# Shaping a minibinder for DinB

The target is the damage-inducible protein DinB from Ignavibacteriota, or possibly one domain of it. The site is a mostly helical surface with nonpolar, polar and charged side chains, faced by two helices of a 91-residue minibinder.

Target sequence: MIKEHFLQMLEYDLWANNEIVSILKSTEYPEKCLVLLSHIISAQEIWFERIKKTNSYQILPWDEYTLPECEILVTQCNMKWTDLIKKLKPEEFEKTIQYRNTKGVEFTDSLKDIITHALNHSNYHRAQINQLLSINNLKPAAIDYIFYKRR

Starting binder: RKFTSKDLKYLASFFSAILRIVFNLKKDLSDDSSERVNEQVQEMAKLFIREYKKVKKEGGVSEKELERLKRIIGDFIEDVAKIYEDDAKKR

The predicted pose of the binder on its target:
């Protein structure tokens, strides 16, 4: 059940990011919106590399992408996460992952908490993007999770 | 001759649309073929973005640069089509 739940959350994550991309393509958005969207992508890549134990110091959490690059990257990144989660056995979600931050500090977290964090972190920043759109009198993306489910 | 940044944006959006189609369609593939498609997406998207960044930094777009980006998309489509053909033969 946890695997299917996370796969459904990843489907939502891709849909929500594509709604953000669509709104940004049609407006004169504040530059900070693109910075935040780029950060969503970069953070997901960093967490993916921590799980896979690949070298993540080549990806900076605040790397700047153009909107056309973001449009490609939201799909590419989601495909990697989807493939990873599909291959997990149910018991592997409780396994711990050891990783180091950029200062060399070591952390240990469960795989399910890392996945939960990556998804929640994306929601956090999508909310910031919508706030910036709204205060600039631009239409925010209608990306509440329940709207996705009612589709 | 030179092409505008508008031409680059259209090409990137076209590639993005192809990726979304492929992502949806790969659900019909065997696990092995679906993994092959995923590998192609990762490799070719990374290559496209790397080449896209070079052009963006240099200003206007040469015909040679635009053709290189188009070739990446074409190779991706061809490779994915081949994976689908191979998967269909297994059925």
């Amino acid at each position: 059940m946890i695997k299917e739940h996370f796969l459904q959350m990843l489907e939502y994550d891709l849909w929500a990011n594509n709604e953000i991309v669509s709104i940004l393509k049609s407006t004169e958005y504040p530059e900070k919106c693109l910075v935040l969207l780029s950060h969503i992508i970069s953070a997901q890549e960093i967490w993916f590399e921590r799980i896979k134990k690949t070298n993540s110091y080549q990806i900076l959490p605040w790397d700047e992408y153009t909107l056309p690059e973001c449009e490609i990257l939201v799909t590419q990144c989601n495909m990697k996460w989807t493939d990873l989660i599909k291959k997990l056995k149910p018991e592997e979600f409780e396994k711990t992952i050891q990783y180091r931050n950029t200062k060399g500090v070591e952390f240990t977290d469960s795989l399910k908490d890392i996945i939960t964090h990556a998804l929640n972190h994306s929601n956090y920043h999508r909310a910031q993007i919508n706030q910036l759109l709204s205060i600039n009198n631009l239409k925010p993306a209608a990306i509440d999770y329940i709207f996705y489910k009612r589709r | 001759r030179k092409f505008t940044s508008k031409d680059l944006k259209y090409l990137a959006s076209f590639f993005s649309a192809i990726l979304r189609i492929v992502f949806n369609l790969k659900k019909d593939l065997s696990d092995d073929s679906s993994e092959r498609v995923n590998e192609q997406v990762q490799e070719m998207a990374k290559l496209f973005i790397r080449e896209y960044k070079k052009v963006k930094k240099e200003g206007g777009v040469s015909e040679k640069e635009l053709e290189r980006l188009k070739r990446i998309i074409g190779d991706f489509i061809e490779d994915v089509a081949k994976i689908y053909e191979d998967d269909a033969k297994k059925r």

All structures and binding outcomes here are computed, not measured. Each candidate is made from the reference, the best design so far, and its changes carry forward only if it replaces that reference. Changed positions always belong to the binder.

## Along both binder helices

Problem: Imagine a binder differing from the start only by N to Y at position 38. How would its affinity compare?

Solution: Predicted affinity is higher, and this becomes the reference. On the second helix, N38 rests against target D83 alone, while Y38 also reaches M79 and K80. The ring probably helps by covering more of their nonpolar surface.

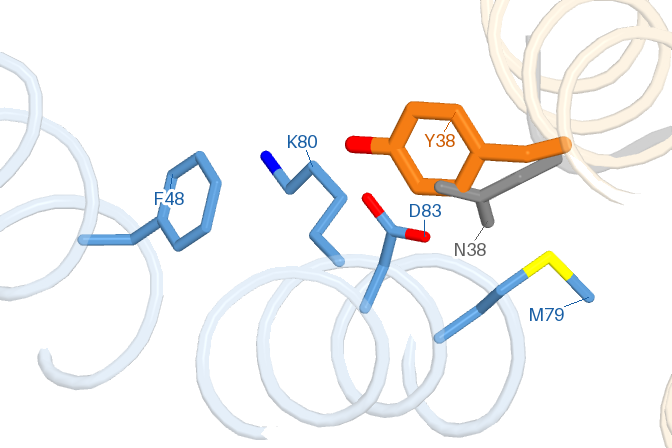
N to Y at position 38, old side chain gray and new orange, with target residues including M79, K80 and D83 in blue. Throughout, dashed lines are the polar contacts of just the one model drawn; the discussion ignores those that don't recur across predictions.

Problem: Rank S to W at position 13 plus Y to R at position 52 against the reference. Which binds more strongly?

Solution: The reference is predicted to, by far. Binder S13 hydrogen-bonds to target K25 and E71, and binder Y52 lies against target P68 and E69. The candidate cannot be placed reliably, and neither change can be blamed alone.

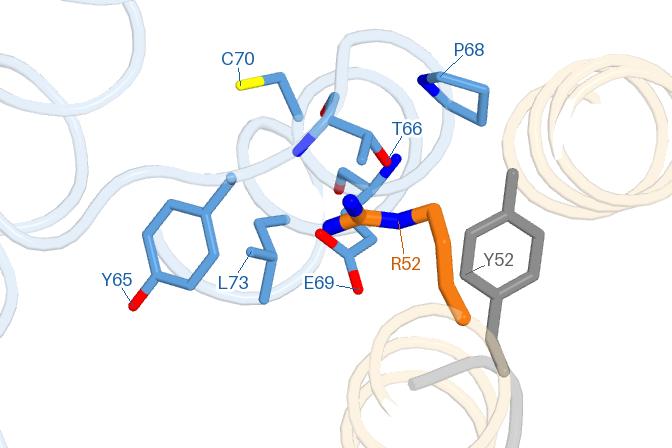
Y to R at position 52, overlaid on the reference pose near target P68 and E69.

Problem: What is the expected effect on affinity of K to Y at position 53?

Solution: A large predicted decrease. Binder K53 forms a salt bridge with target E69. Tyrosine cannot supply that positive charge, which may explain why no dependable binding arrangement emerges.

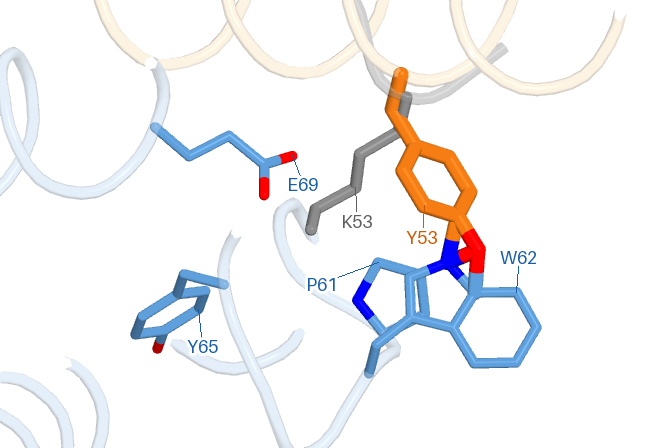
K to Y at position 53, with target W62, Y65 and E69.

Problem: Is S to A at position 16 with Y to F at position 52 a help, a hindrance, or neither?

Solution: A severe hindrance in the prediction, leaving the binder's placement uncertain. Each change removes a hydroxyl. That of binder S16 may supply its hydrogen bond to the target E71 backbone, but the loss beside target P68 and E69 could matter too.

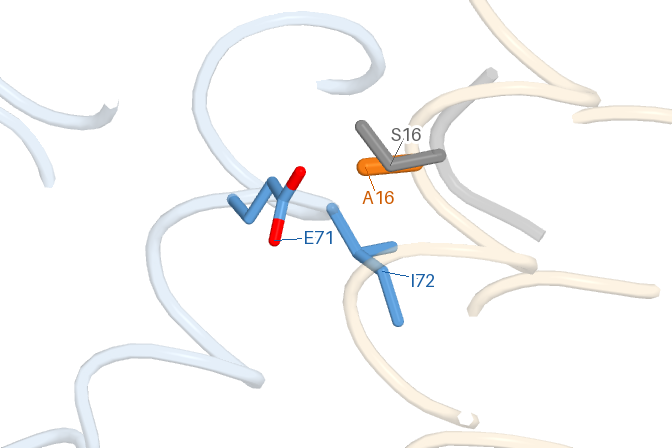
S to A at position 16, overlaid on the reference pose beside target E71 and I72.

Problem: Suppose only K to I at position 26 differs. How does affinity compare?

Solution: Computed affinity is roughly unchanged, so the reference stays. Binder K26 leans on target M79, which isoleucine only grazes, and binder Y38 loses target K80. These contacts appear dispensable here.

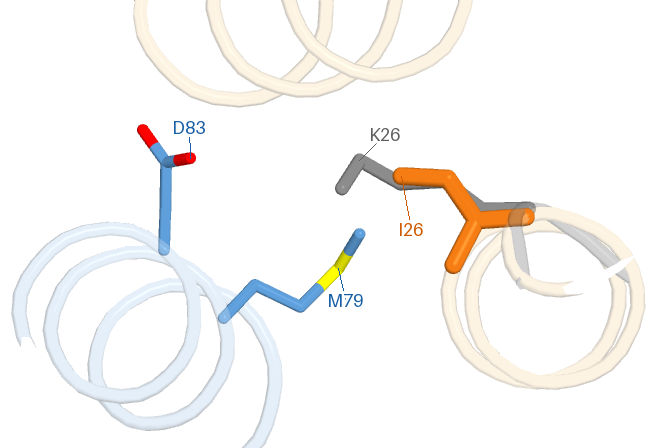
K to I at position 26, near target M79 and D83.

Problem: Which binds better, the reference or a candidate with R to D at position 20 and K to T at position 53?

Solution: The reference, by a wide predicted margin. Binder R20 brushes target N18, E71 and T75; the candidate has no trustworthy pose. Placing an acid near target E71 and removing the salt bridge to target E69 could both contribute.

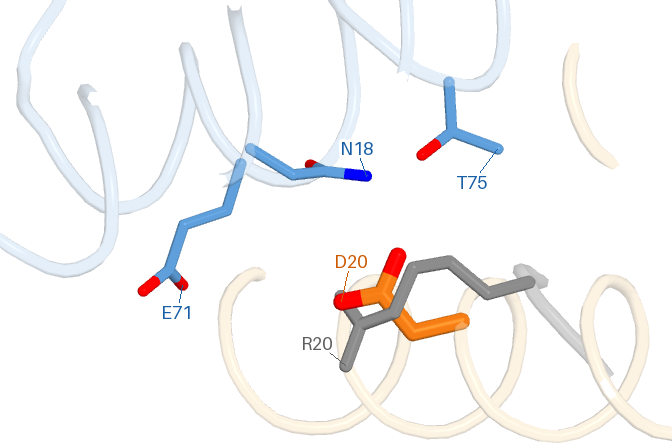
R to D at position 20, with target N18, E71 and T75.

Problem: What should S to E at position 13 with F to T at position 48 do to affinity?

Solution: A steep drop is predicted, with no clear docking position. Glutamate may repel target E71, formerly a hydrogen-bond partner, while threonine lacks the ring that covers target I72. Their effects cannot be separated.

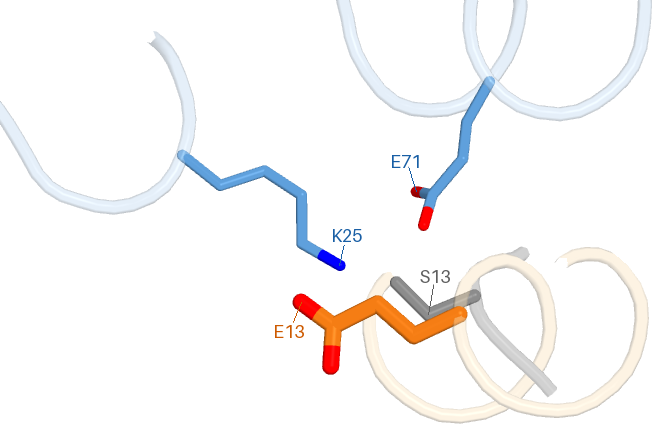
S to E at position 13, beside target K25 and E71.

## The second helix and the connecting loop

Problem: What is the verdict on D to I at position 28 with K to S at position 46?

Solution: A predicted help, and both enter the reference. Binder K46 only skims target Q76, whereas S46 hydrogen-bonds to it, and binder Q42 adds a backbone hydrogen bond there. The short serine may suit this polar spot. Position 28 has no lasting target contact either way, though it may share the credit.

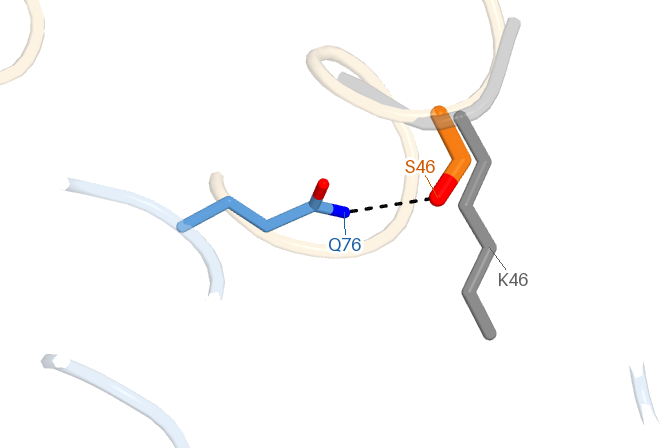
K to S at position 46, beside target Q76.

Problem: Picture E to Q at position 35 with Y to W at position 38. How would affinity compare?

Solution: It is predicted to be much lower. Position 35 trades its salt bridge with target K87 for a hydrogen bond, and position 38 keeps target M79 and D83 but loses K80. The missing charge or the bulkier ring could be responsible.

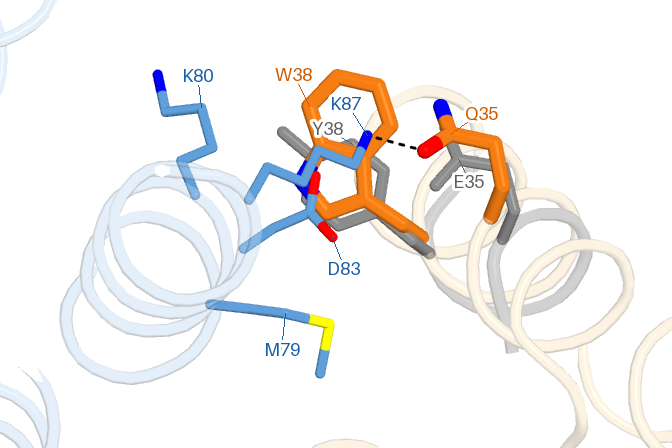
Y to W at position 38 and E to Q at position 35, with target M79, K80, D83 and K87.

Problem: How does S to N at position 30 rank against the reference?

Solution: They look equivalent in the prediction, and serine stays. Neither side chain at this loop position holds a consistent contact with the target.

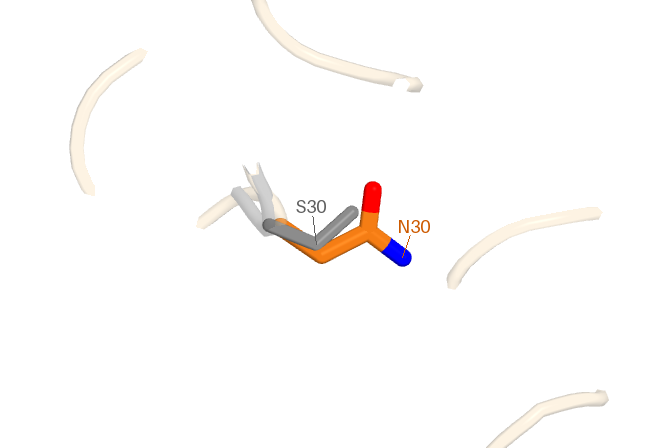
S to N at position 30, with no target residue close enough to draw.

## The first helix and its neighbors

Problem: What affinity shift is expected from L to H at position 19?

Solution: A large computed decrease. Binder L19 only lightly meets target I72 and T75, yet histidine leaves the complex poorly defined. A polar, rigid ring may fit badly in this largely nonpolar space.

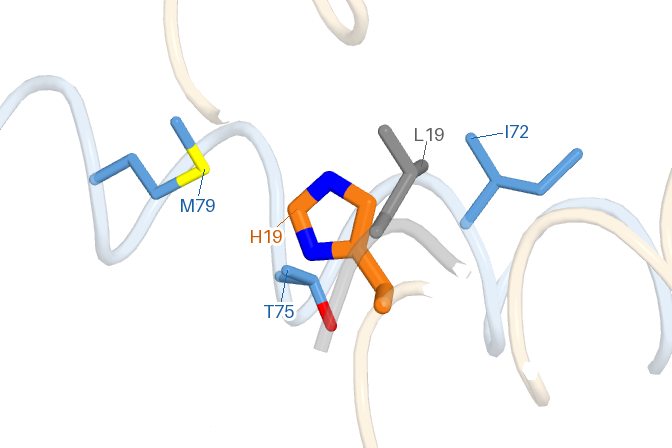
L to H at position 19, among target I72, T75 and M79.

Problem: Does K to L at position 26 with S to V at position 34 help, hinder, or neither?

Solution: It is predicted to hinder. Leucine loosens the contact with target M79, and position 34 has no stable partner before or after. Isoleucine at 26 loosens the same contact harmlessly, so these contacts do not explain the decline.

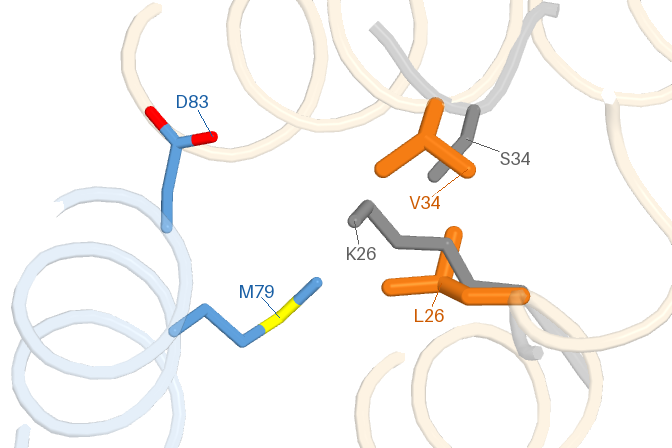
K to L at position 26 and S to V at position 34, with target M79 and D83.

Problem: With only S to F at position 13, how would affinity compare?

Solution: Modelled affinity is comparable, and the reference stands. Hydrogen bonds to target K25 and E71 give way to packing against K25 and P68, apparently an even trade.

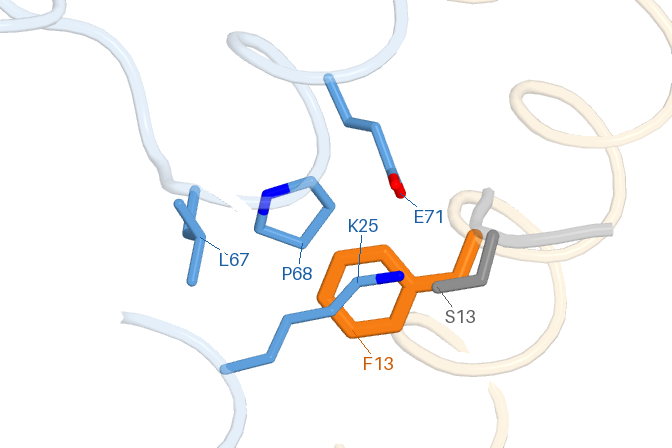
S to F at position 13, near target K25, P68 and E71.

Problem: Which is stronger, the reference or F to R at position 23?

Solution: The reference is predicted to be far stronger. Binder F23 nestles among target L14, T75, N78, M79 and T82, while arginine holds none of them. This uncharged patch probably suits a ring better than a charge. The distant salt bridge from binder K53 to target E69 also disappears.

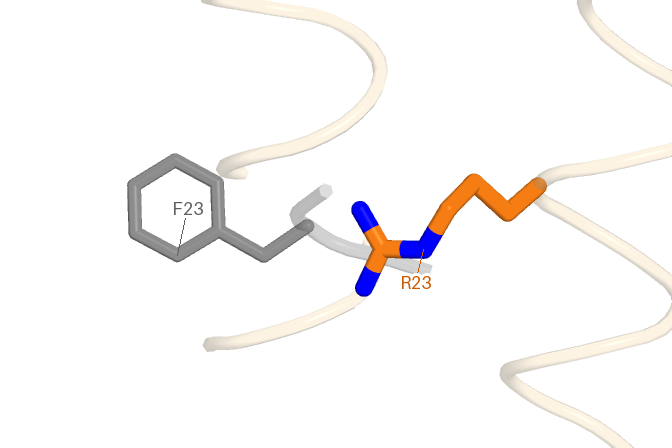
F to R at position 23, with the old binder overlaid on the new pose and no target residue close enough to draw.

Problem: What is the expected effect of A to N at position 12?

Solution: A sharp fall in predicted affinity. Binder A12 sits against target P68, and with asparagine no convincing pose appears. There may be too little room for a larger, polar group.

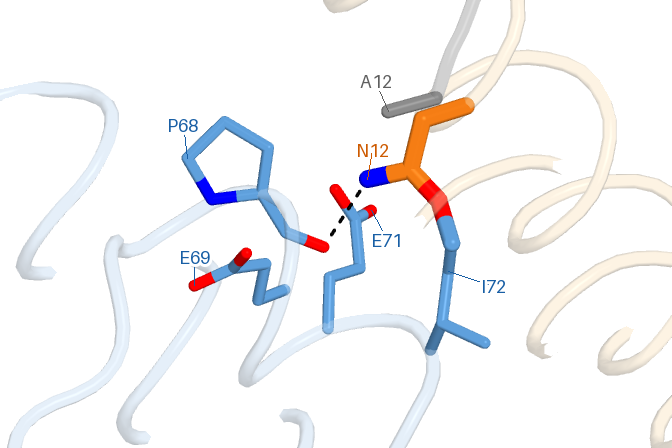
A to N at position 12, near target P68, E71 and I72.

## Around target M79

Problem: What is the verdict on L to Y at position 19 with Y to Q at position 38?

Solution: A major predicted hindrance, with the binding geometry unresolved. Tyrosine may crowd target I72 and T75, while glutamine gives up the ring covering target M79, K80 and D83. Either could account for it.

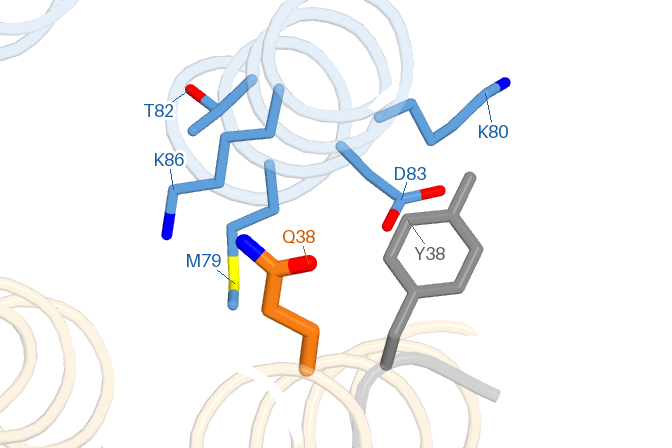
Y to Q at position 38, near target M79, K80 and D83.

Problem: Imagine Y to D at position 38 alone. How would affinity compare?

Solution: Predicted affinity is far lower. Packing against target M79, K80 and D83 vanishes, and the new carboxylate sits close to that of D83. Repulsion probably compounds the lost coverage.

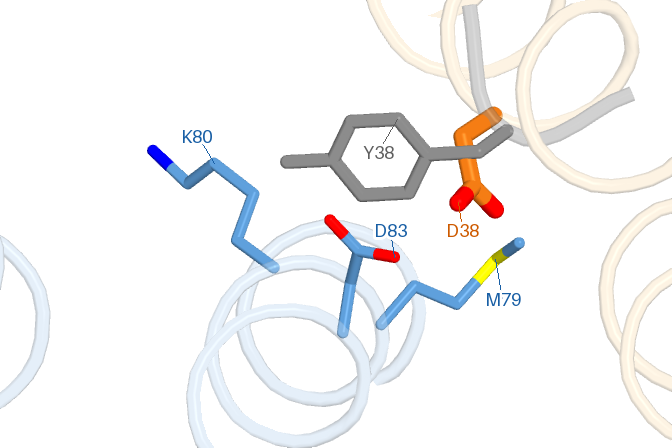
Y to D at position 38, with target M79, K80 and D83.

## The whole interface

The best design combines N to Y at position 38, D to I at position 28 and K to S at position 46. It is predicted to bind far better than the start, with a confidently modelled interface.

Final binder: RKFTSKDLKYLASFFSAILRIVFNLKKILSDDSSERVYEQVQEMASLFIREYKKVKKEGGVSEKELERLKRIIGDFIEDVAKIYEDDAKKR

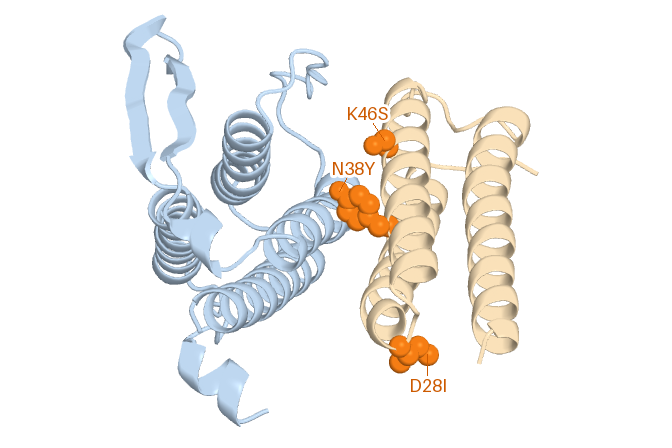
The final complex, target pale blue and binder pale orange, with side chains that differ from the start as orange spheres.

The predictions favor aromatic rings around target M79, supplied by binder F23 and Y38. They also favor a small side chain at binder position 12, a nonpolar one at 19, and a positive charge at 53 facing target E69. Single changes support each of these preferences.

Evidence from paired changes is less certain. It favors binder S46 beside target Q76, together with binder I28, and keeping binder S16, R20, E35, F48 and Y52. There is some freedom at positions 13, 26 and 30, which tolerate F, I and N respectively without gain.

Above all, the predictions favor avoiding acids near target D83, a charge in place of the ring at binder position 23, larger polar groups at 12 or 19, and loss of the lysine at 53.